# A nanobody against a Bacteroidota HMA domain

The target is an HMA domain-containing protein from Bacteroidota, and the sequence used here may cover just one domain of it. The binder is a nanobody of 117 residues. All structures and binding effects described here are computed, and none has been measured.

Target sequence: MQVEVFKTNVKTKKNADMVVNLIKRILPVGKVNFDLEDCDKILRIEANEIQLQSILKLLLDLGFTCTPLE

Starting nanobody: QVQLQESGGGLVQPGGSLRLSCAASGSSIKDKFMGWYRQAPGKQREPVAISLSVTSAWYAEPVKGRFTISRDNAQNKVYLQMNSLKPEDTAVYYCWLFTPDGSYESWGQGTQVTVSS

Co-folded model of the target and the binder:
């Protein structure tokens, strides 16, 4: 189990839910959540294998920024 | 309820091409995620290509550069152009619809694609 954390510009719960729902459908992930209370709008993903480039591209294709923090 | 019907599958030689179509009925596909999954024998169903909007699409790594998804909101259809087909692409291909808010999901019945000499 690996954890990756991303800074994003996702601002609303509606958009965060959309991103979480899509990630869970497309990528082999466990827990996926946002911390929108954080100023960096943190996206956290737990998976056995993190597909970093797929996550970055997916967020970009949805119109958001996404940068790995760790 | 949205019903999805795939067409265009078949048998093709390696290096060949096929174009899959998916017709939706019961609701507009506008503002919905639409795409294609596939399932090879003995494997889990996996995503292949997702139309996120009229101008944006996501592709699984094994198909990037070879497959192109497109949509026609006016005709309520989504297409998958599959080029440079390989034996590894052999699978049942399913049309998929998903609302961005997560409230609804629909699957087609599947169309067989077989890549073999």
């Amino acid at each position: 189990m690996q954890v990756e954390v991303f800074k994003t510009n996702v601002k609303t719960k509606k958009n965060a839910d959309m991103v979480v729902n899509l990630i869970k459908r497309i990528l082999p992930v466990g827990k996926v959540n946002f911390d929108l209370e954080d100023c960096d709008k943190i996206l956290r993903i737990e998976a056995n294998e993190i597909q970093l480039q797929s996550i970055l591209k997916l967020l970009l294709d949805l119109g958001f920024t996404c940068t790995p923090l760790e | 309820q949205v019903q999805l019907q795939e067409s265009g599958g078949g048998l093709v030689q390696p290096g060949g091409s096929l174009r899959l179509s998916c017709a939706a009925s019961g609701s507009s596909i506008k503002d919905k995620f639409m795409g294609w999954y596939r399932q090879a024998p003995g494997k889990q169903r996996e995503p292949v290509a997702i139309s996120l909007s009229v101008t944006s699409a996501w592709y699984a790594e094994p198909v990037k550069g070879r497959f192109t998804i497109s949509r026609d909101n006016a005709q309520n259809k989504v297409y998958l152009q599959m080029n440079s087909l390989k034996p590894e692409d052999t699978a049942v291909y399913y049309c998929w619809l998903f609302t961005p808010d997560g409230s609804y999901e629909s699957w087609g019945q599947g169309t067989q694609v077989t890549v073999s000499s």

Residues are numbered sequentially along each chain, not by an antibody convention.

The starting design sits against a helical surface of the target. Phe33 in CDR1 rests on target Met18, Leu22 and Leu62. In CDR2, Ile50 meets target Ile26, Leu52 meets Asp61 and Leu62, and Trp58 covers Ile26 and Leu58, while Ser56 hydrogen-bonds to the backbone of Asp61.

In CDR3, Pro100 touches target Met18. Target Arg25 lies against Trp96 and Phe98, the latter also reaching Asn21, and forms a salt bridge with Glu105. From the framework, Tyr37 hydrogen-bonds to the backbone of Arg25 and Pro47 contacts Ile26.

Each trial mutates the template, the best design up to that point, and is compared with it.

## Trial 1: Phe98→Leu and Pro100→Tyr

With Phe98→Leu and Pro100→Tyr in CDR3, predicted binding is stronger. Leu98 keeps the ring's contacts with target Asn21 and Arg25. Tyr100 stays on Met18 and adds a backbone hydrogen bond to Asn21, perhaps helped by the release of proline's constraint on the loop. In CDR2, Ile50 and Leu52 now reach target Leu22, and Leu52 also meets Leu58. Neither mutation can be credited alone, and both enter the template.

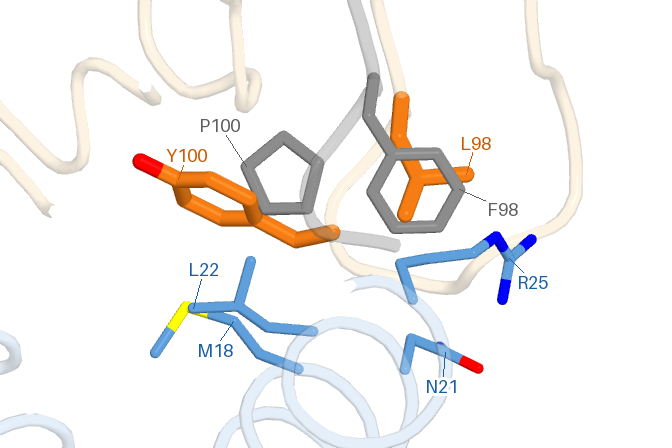
Phe98→Leu and Pro100→Tyr near target Met18, Asn21, Leu22 and Arg25, with old side chains in gray, new ones in orange and target residues in blue. Only one of the repeated predictions is pictured each time, with dashes for its possible hydrogen bonds; the description keeps to bonds found in a majority of the models.

## Trial 2: Trp58→Ile and Leu98→Asp

Computed binding goes down sharply with Trp58→Ile and Leu98→Asp. The model cannot place the variant with confidence. The template's Trp58 covers target Ile26, and its Leu98 lies against Asn21 and Arg25. Shrinking the first and charging the second may both cost packing, but their shares are unknown. The template is unchanged.

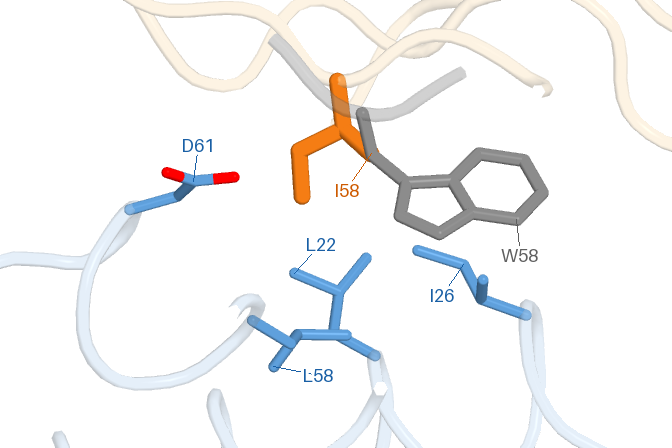
Trp58→Ile with target Leu22, Ile26, Leu58 and Asp61.

## Trial 3: Leu98→Phe and Tyr100→Arg

The combination of Leu98→Phe and Tyr100→Arg is predicted to be roughly neutral. Phe98 meets target Asn21 and Arg25 as leucine does. Arg100 still lies on Met18, plausibly through its long aliphatic stem, but lacks the backbone bond to Asn21. The binder's Ile50 and Leu52 lose target Leu22. These CDR3 positions seem to allow some choice among sizeable side chains, and the template stays.

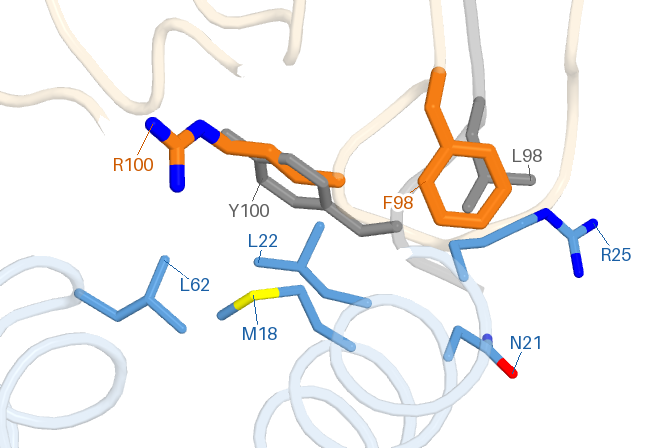
Leu98→Phe and Tyr100→Arg beside target Met18, Asn21, Leu22, Arg25 and Leu62.

## Trial 4: Phe33→Val

Phe33→Val in CDR1 is predicted to be strongly deleterious. The ring spans target Met18, Leu22 and Leu62, whereas valine only grazes Leu22. A backbone hydrogen bond between binder Asp101 and target Asn21 also disappears. Valine is nonpolar but evidently too short to cover this patch, so Phe33 is retained.

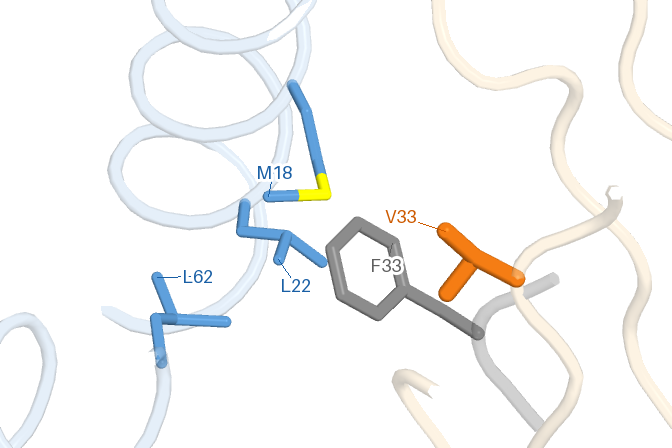
Phe33→Val facing target Met18, Leu22 and Leu62.

## Trial 5: Phe33→Asp and Leu52→Gly

Predicted binding is much weaker with Phe33→Asp and Leu52→Gly. No reliable binding arrangement emerges. Aspartate brings a charge to the position facing target Met18, Leu22 and Leu62. Glycine removes the side chain that meets Leu22, Leu58, Asp61 and Leu62. Together they probably strip the hydrophobic patch of its cover, and neither is kept.

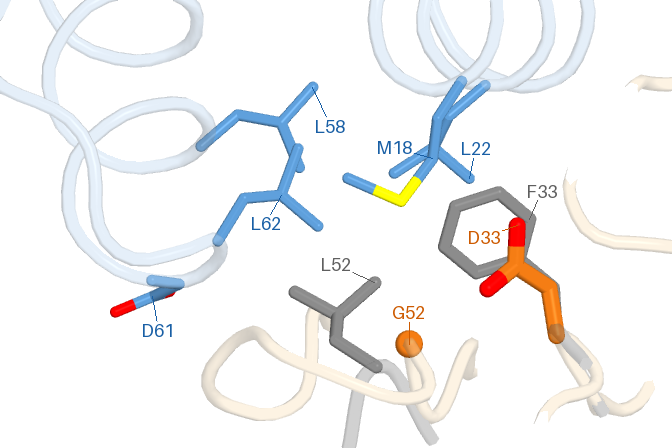
Phe33→Asp and Leu52→Gly, laid onto the template's pose, with target Met18, Leu22, Leu58, Asp61 and Leu62.

## Trial 6: Leu52→Asn

After Leu52→Asn in CDR2, computed binding goes down. Asparagine holds on to target Leu62 but gives up Leu22, Leu58 and Asp61. Its size resembles leucine's, so the likely problem is a polar amide among nonpolar neighbors. Binder Phe33 also loses target Leu62, Ile50 loses Ile26, and binder Lys64 comes close to the like-charged target Lys57. Leu52 remains.

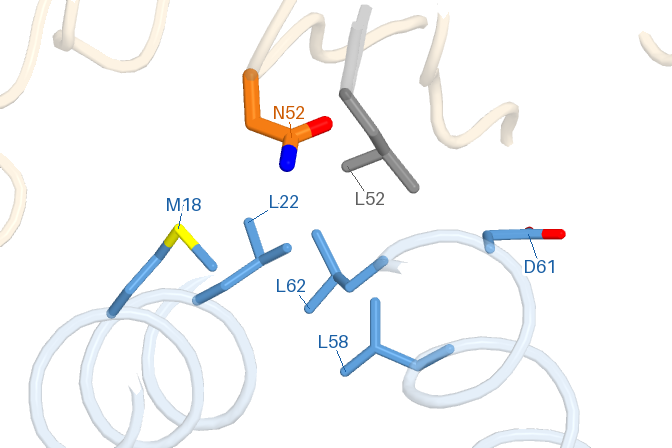
Leu52→Asn among target Met18, Leu22, Leu58, Asp61 and Leu62.

## Trial 7: Phe33→Leu

Phe33→Leu makes predicted binding weaker. Leucine rests on target Leu22 but misses Met18 and Leu62. In CDR3, Leu98 loses target Arg25 and Asp101 loses its backbone bond to Asn21. The penalty is smaller than with valine, suggesting that the site rewards reach and breadth. The template keeps its phenylalanine.

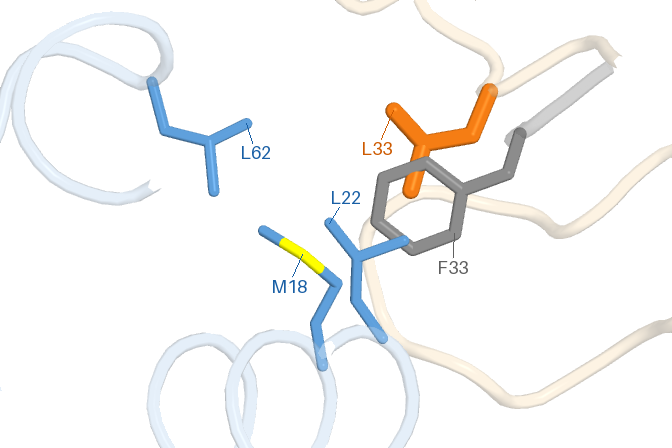
Phe33→Leu with target Met18, Leu22 and Leu62.

## Trial 8: Ser56→Arg and Trp58→Leu

Together, Ser56→Arg and Trp58→Leu in CDR2 are predicted to be highly deleterious. Serine bonds to the backbone of target Asp61, while arginine bonds to the backbones of both Leu60 and Asp61 and lies against the latter. The binder's new Leu58 leaves target Ile26 for target Leu58 and Asp61. Meanwhile Phe33 loses target Leu62, and Leu52 loses target Leu22 and Leu58. The added polar contact apparently cannot offset the disturbed hydrophobic packing, and the pair is dropped.

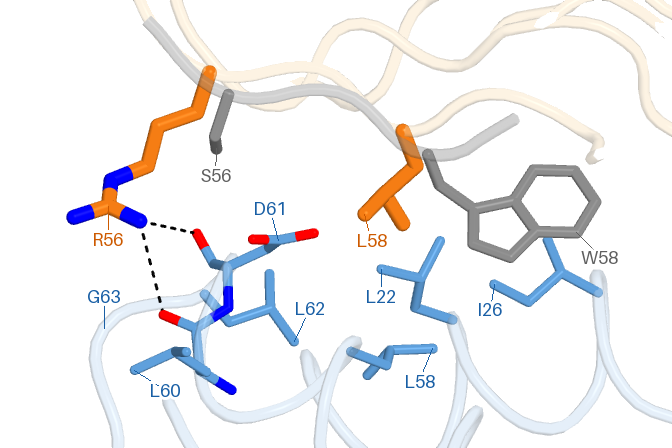
Ser56→Arg and Trp58→Leu near target Leu22, Ile26, Leu58, Leu60, Asp61 and Leu62.

## Trial 9: Phe33→Gly and Glu105→Ser

Computed binding falls steeply with Phe33→Gly and Glu105→Ser. The nanobody's position on the target becomes uncertain. One mutation deletes the ring over target Met18, Leu22 and Leu62, and the other removes the charge paired with Arg25. This trial cannot separate the two losses, and the template stands.

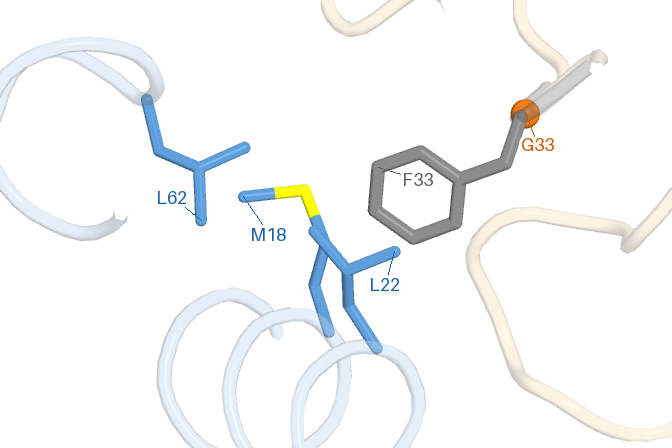
Phe33→Gly, laid onto the template's pose, with target Met18, Leu22 and Leu62.

## Trial 10: Gly102→Glu

With Gly102→Glu in CDR3, predicted binding is weaker. Glycine only brushes target Asn21 and Arg25. Glutamate presses against Asn21 but forms no salt bridge with Arg25. Binder Asp101 loses its backbone bond to Asn21, and Ile50 loses target Leu22. The loop may need glycine's small size or flexibility, and Gly102 is retained.

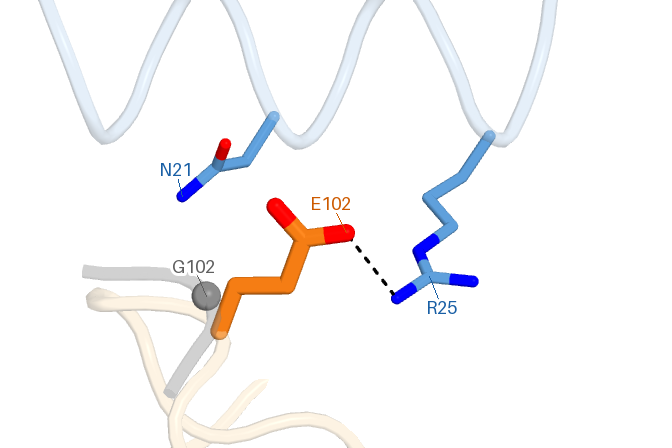
Gly102→Glu next to target Asn21 and Arg25.

## Trial 11: Trp96→Asp

Trp96→Asp in CDR3 is predicted to be deleterious. Aspartate trades the indole's packing on target Arg25 for a salt bridge. In the framework, Tyr37 now lies against Arg25, while Pro47 loses target Ile26. An aromatic face can shelter an arginine and attract its charge, which seems more valuable here than another acid alongside Glu105. Trp96 stays.

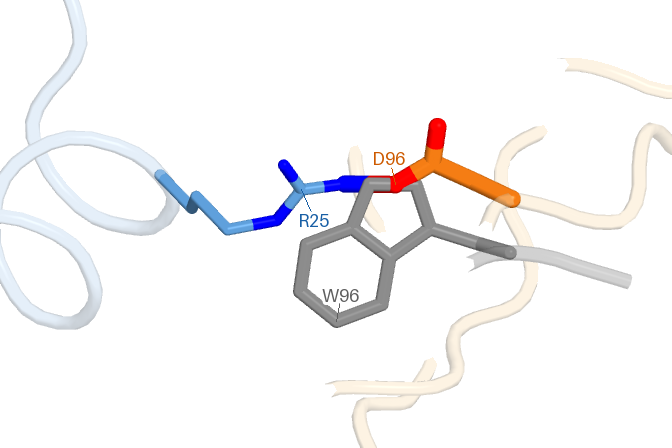
Trp96→Asp with target Arg25.

## Trial 12: Asp101→Tyr

Computed binding goes up with Asp101→Tyr in CDR3. The backbone hydrogen bond to target Asn21 gives way to packing on Lys14 and Met18 and a hydrogen bond to Asn15. Tyrosine suits such a surface, since its ring can rest on methionine and the stem of lysine while its hydroxyl serves a polar partner. The gain comes even though Ile50 and Leu52 lose target Leu22 and Ser56 loses its bond to the backbone of Asp61. Tyr101 joins the template.

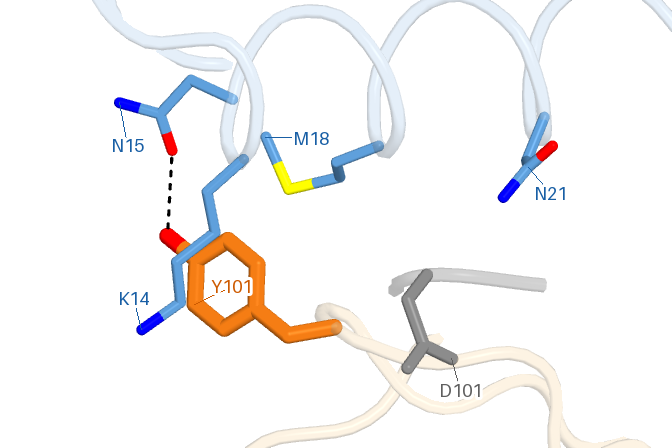
Asp101→Tyr alongside target Lys14, Asn15, Met18 and Asn21.

## Trial 13: Leu98→Ile and Tyr101→Phe

Predicted binding is far weaker after Leu98→Ile and Tyr101→Phe. The calculation settles on no trustworthy complex. Isoleucine branches closer to the backbone and may fit differently where Leu98 meets target Arg25. Phenylalanine lacks the hydroxyl available to bond with Asn15. Both mutations look conservative, and either could be responsible. The template is unchanged.

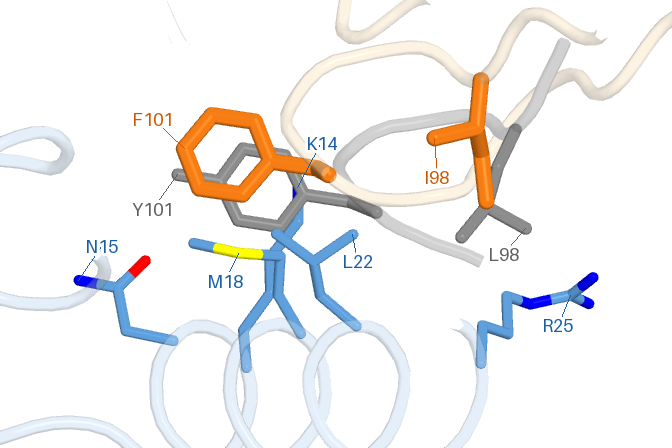
Leu98→Ile and Tyr101→Phe with target Lys14, Asn15, Met18, Leu22 and Arg25.

## Trial 14: Glu105→Gln

Glu105→Gln in CDR3 is predicted to be severely deleterious. The variant cannot be positioned confidently on the target. Glutamine has nearly the shape of glutamate but no charge, so it cannot maintain the salt bridge with target Arg25. That ion pair is therefore likely to be an anchor of the interface, and Glu105 is kept.

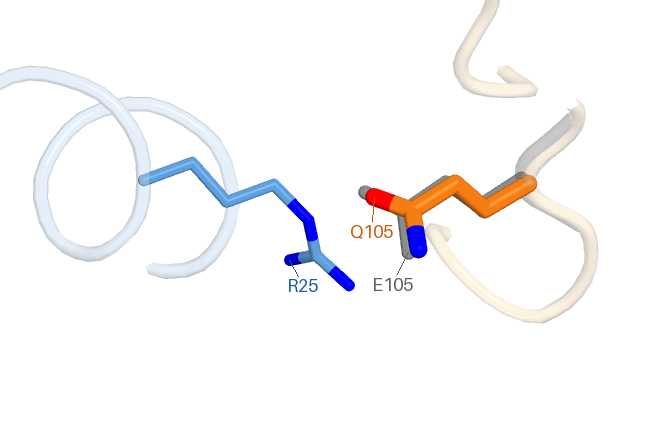
Glu105→Gln, laid onto the template's pose, with target Arg25.

## Trial 15: Tyr100→Ser and Tyr101→Phe

With Tyr100→Ser and Tyr101→Phe, computed binding goes down by a wide margin. Ser100 hardly reaches target Met18, on which the tyrosine rests. Phe101 preserves the contacts with Lys14 and Met18 but loses the hydrogen bond to Asn15. Lost bulk, the missing hydroxyl or both may account for the drop. The template retains both tyrosines.

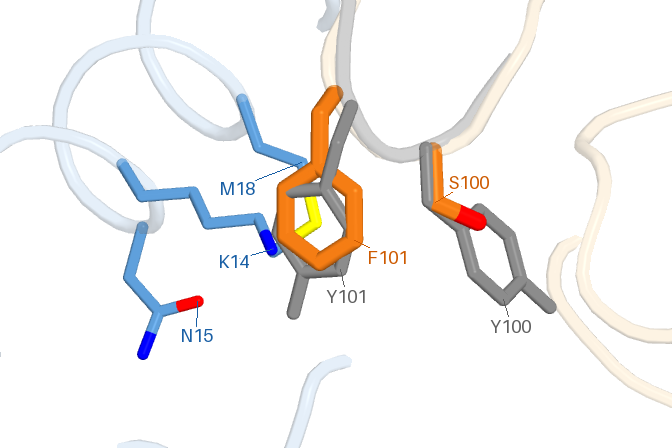
Tyr100→Ser and Tyr101→Phe near target Lys14, Asn15 and Met18.

## Trial 16: Ser56→His

Ser56→His in CDR2 is predicted to be beneficial. In the current template, serine touches target Asp61 without a hydrogen bond. Histidine keeps the contact and adds such a bond, plausibly because its imidazole is a longer-reaching donor. Binder Leu52 loses Asp61, while Ser103 in CDR3 gains a hydrogen bond to target Asn21, so some of the benefit may be indirect. His56 enters the template.

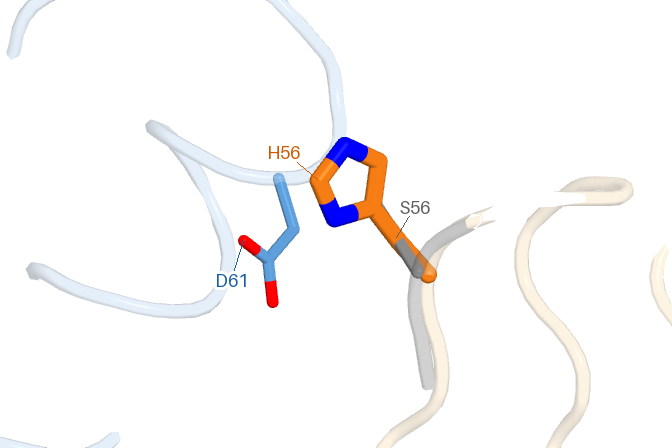
Ser56→His with target Asp61.

## Trial 17: Leu52→Phe and Glu105→Gln

Predicted binding is much weaker with Leu52→Phe and Glu105→Gln. The model offers no dependable placement. Phenylalanine enlarges the side chain lying on target Leu58, and glutamine again removes the charge facing Arg25. Since Glu105→Gln alone has a similar effect in trial 14, little can be inferred about Phe52. Neither is adopted.

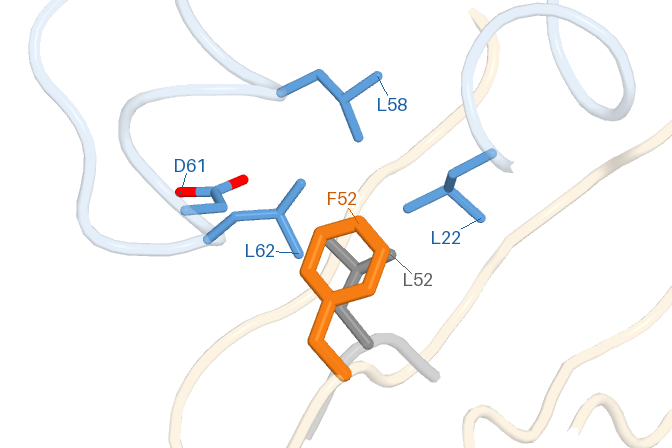
Leu52→Phe amid target Leu22, Leu58, Asp61 and Leu62.

## Trial 18: Tyr101→Val

Computed binding drops heavily with Tyr101→Val. Valine still meets target Lys14 but loses Met18 and the hydrogen bond to Asn15. A short nonpolar side chain apparently cannot bridge this stretch of helix, so Tyr101 stays.

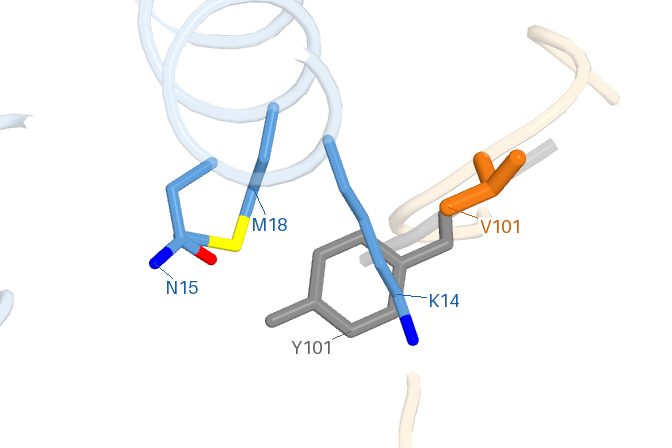
Tyr101→Val facing target Lys14, Asn15 and Met18.

## Trial 19: Tyr101→Asp

Tyr101→Asp, a return to the starting residue, is predicted to be strongly deleterious. Aspartate recovers the backbone bond to target Asn21 but abandons Lys14, Asn15 and Met18. Binder Leu52 regains target Leu22, while Ser103 loses its bond to Asn21. The result agrees with trial 12, now with His56 present, and the template keeps Tyr101.

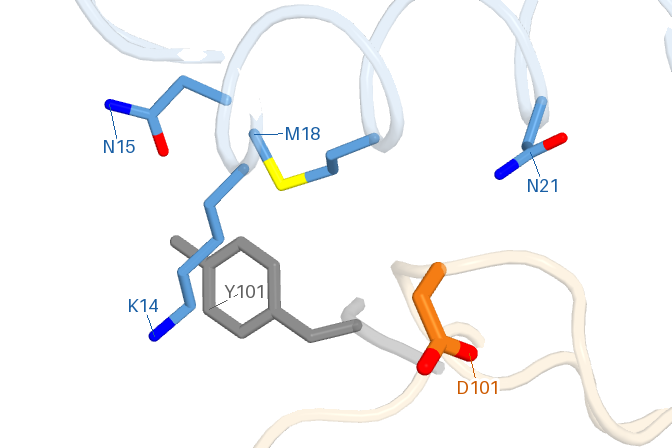
Tyr101→Asp with target Lys14, Asn15, Met18 and Asn21.

## The final design

The best design is that of trial 16, carrying Ser56→His, Phe98→Leu, Pro100→Tyr and Asp101→Tyr. Its predicted binding is far stronger than that of the starting nanobody, and its interface is modelled with confidence.

Final nanobody: QVQLQESGGGLVQPGGSLRLSCAASGSSIKDKFMGWYRQAPGKQREPVAISLSVTHAWYAEPVKGRFTISRDNAQNKVYLQMNSLKPEDTAVYYCWLLTYYGSYESWGQGTQVTVSS

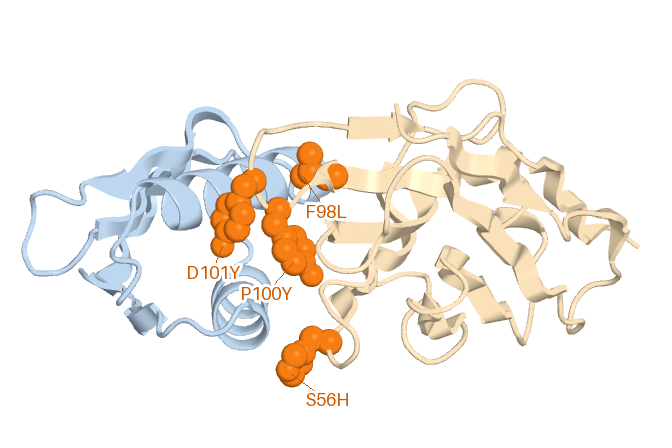
The whole final complex, with the target in pale blue, the binder in pale orange and side chains that differ from the start as orange spheres.

## What this target wants from a binder

The predictions favor broad nonpolar cover for the target's hydrophobic patch. Binder position 33 does best with a phenylalanine spanning target Met18, Leu22 and Leu62, and position 52 prefers leucine to asparagine. Trp58 is worth keeping over target Ile26, although it is only ever replaced alongside another mutation.

At target Arg25, the predictions favor a negative charge at binder position 105 and an aromatic face at 96, with leucine or phenylalanine at 98.

Around that core, they favor a tyrosine at binder position 101 to reach target Lys14, Asn15 and Met18, and a histidine at 56 to bond with Asp61. Position 100 appears to suit a large side chain on Met18, and glycine is preferred to glutamate at 102.

The changes to avoid are shrinking Phe33 or Tyr101, making position 52 polar and neutralizing Glu105. In these models, a new hydrogen bond or salt bridge is no assurance of stronger binding when it displaces good packing.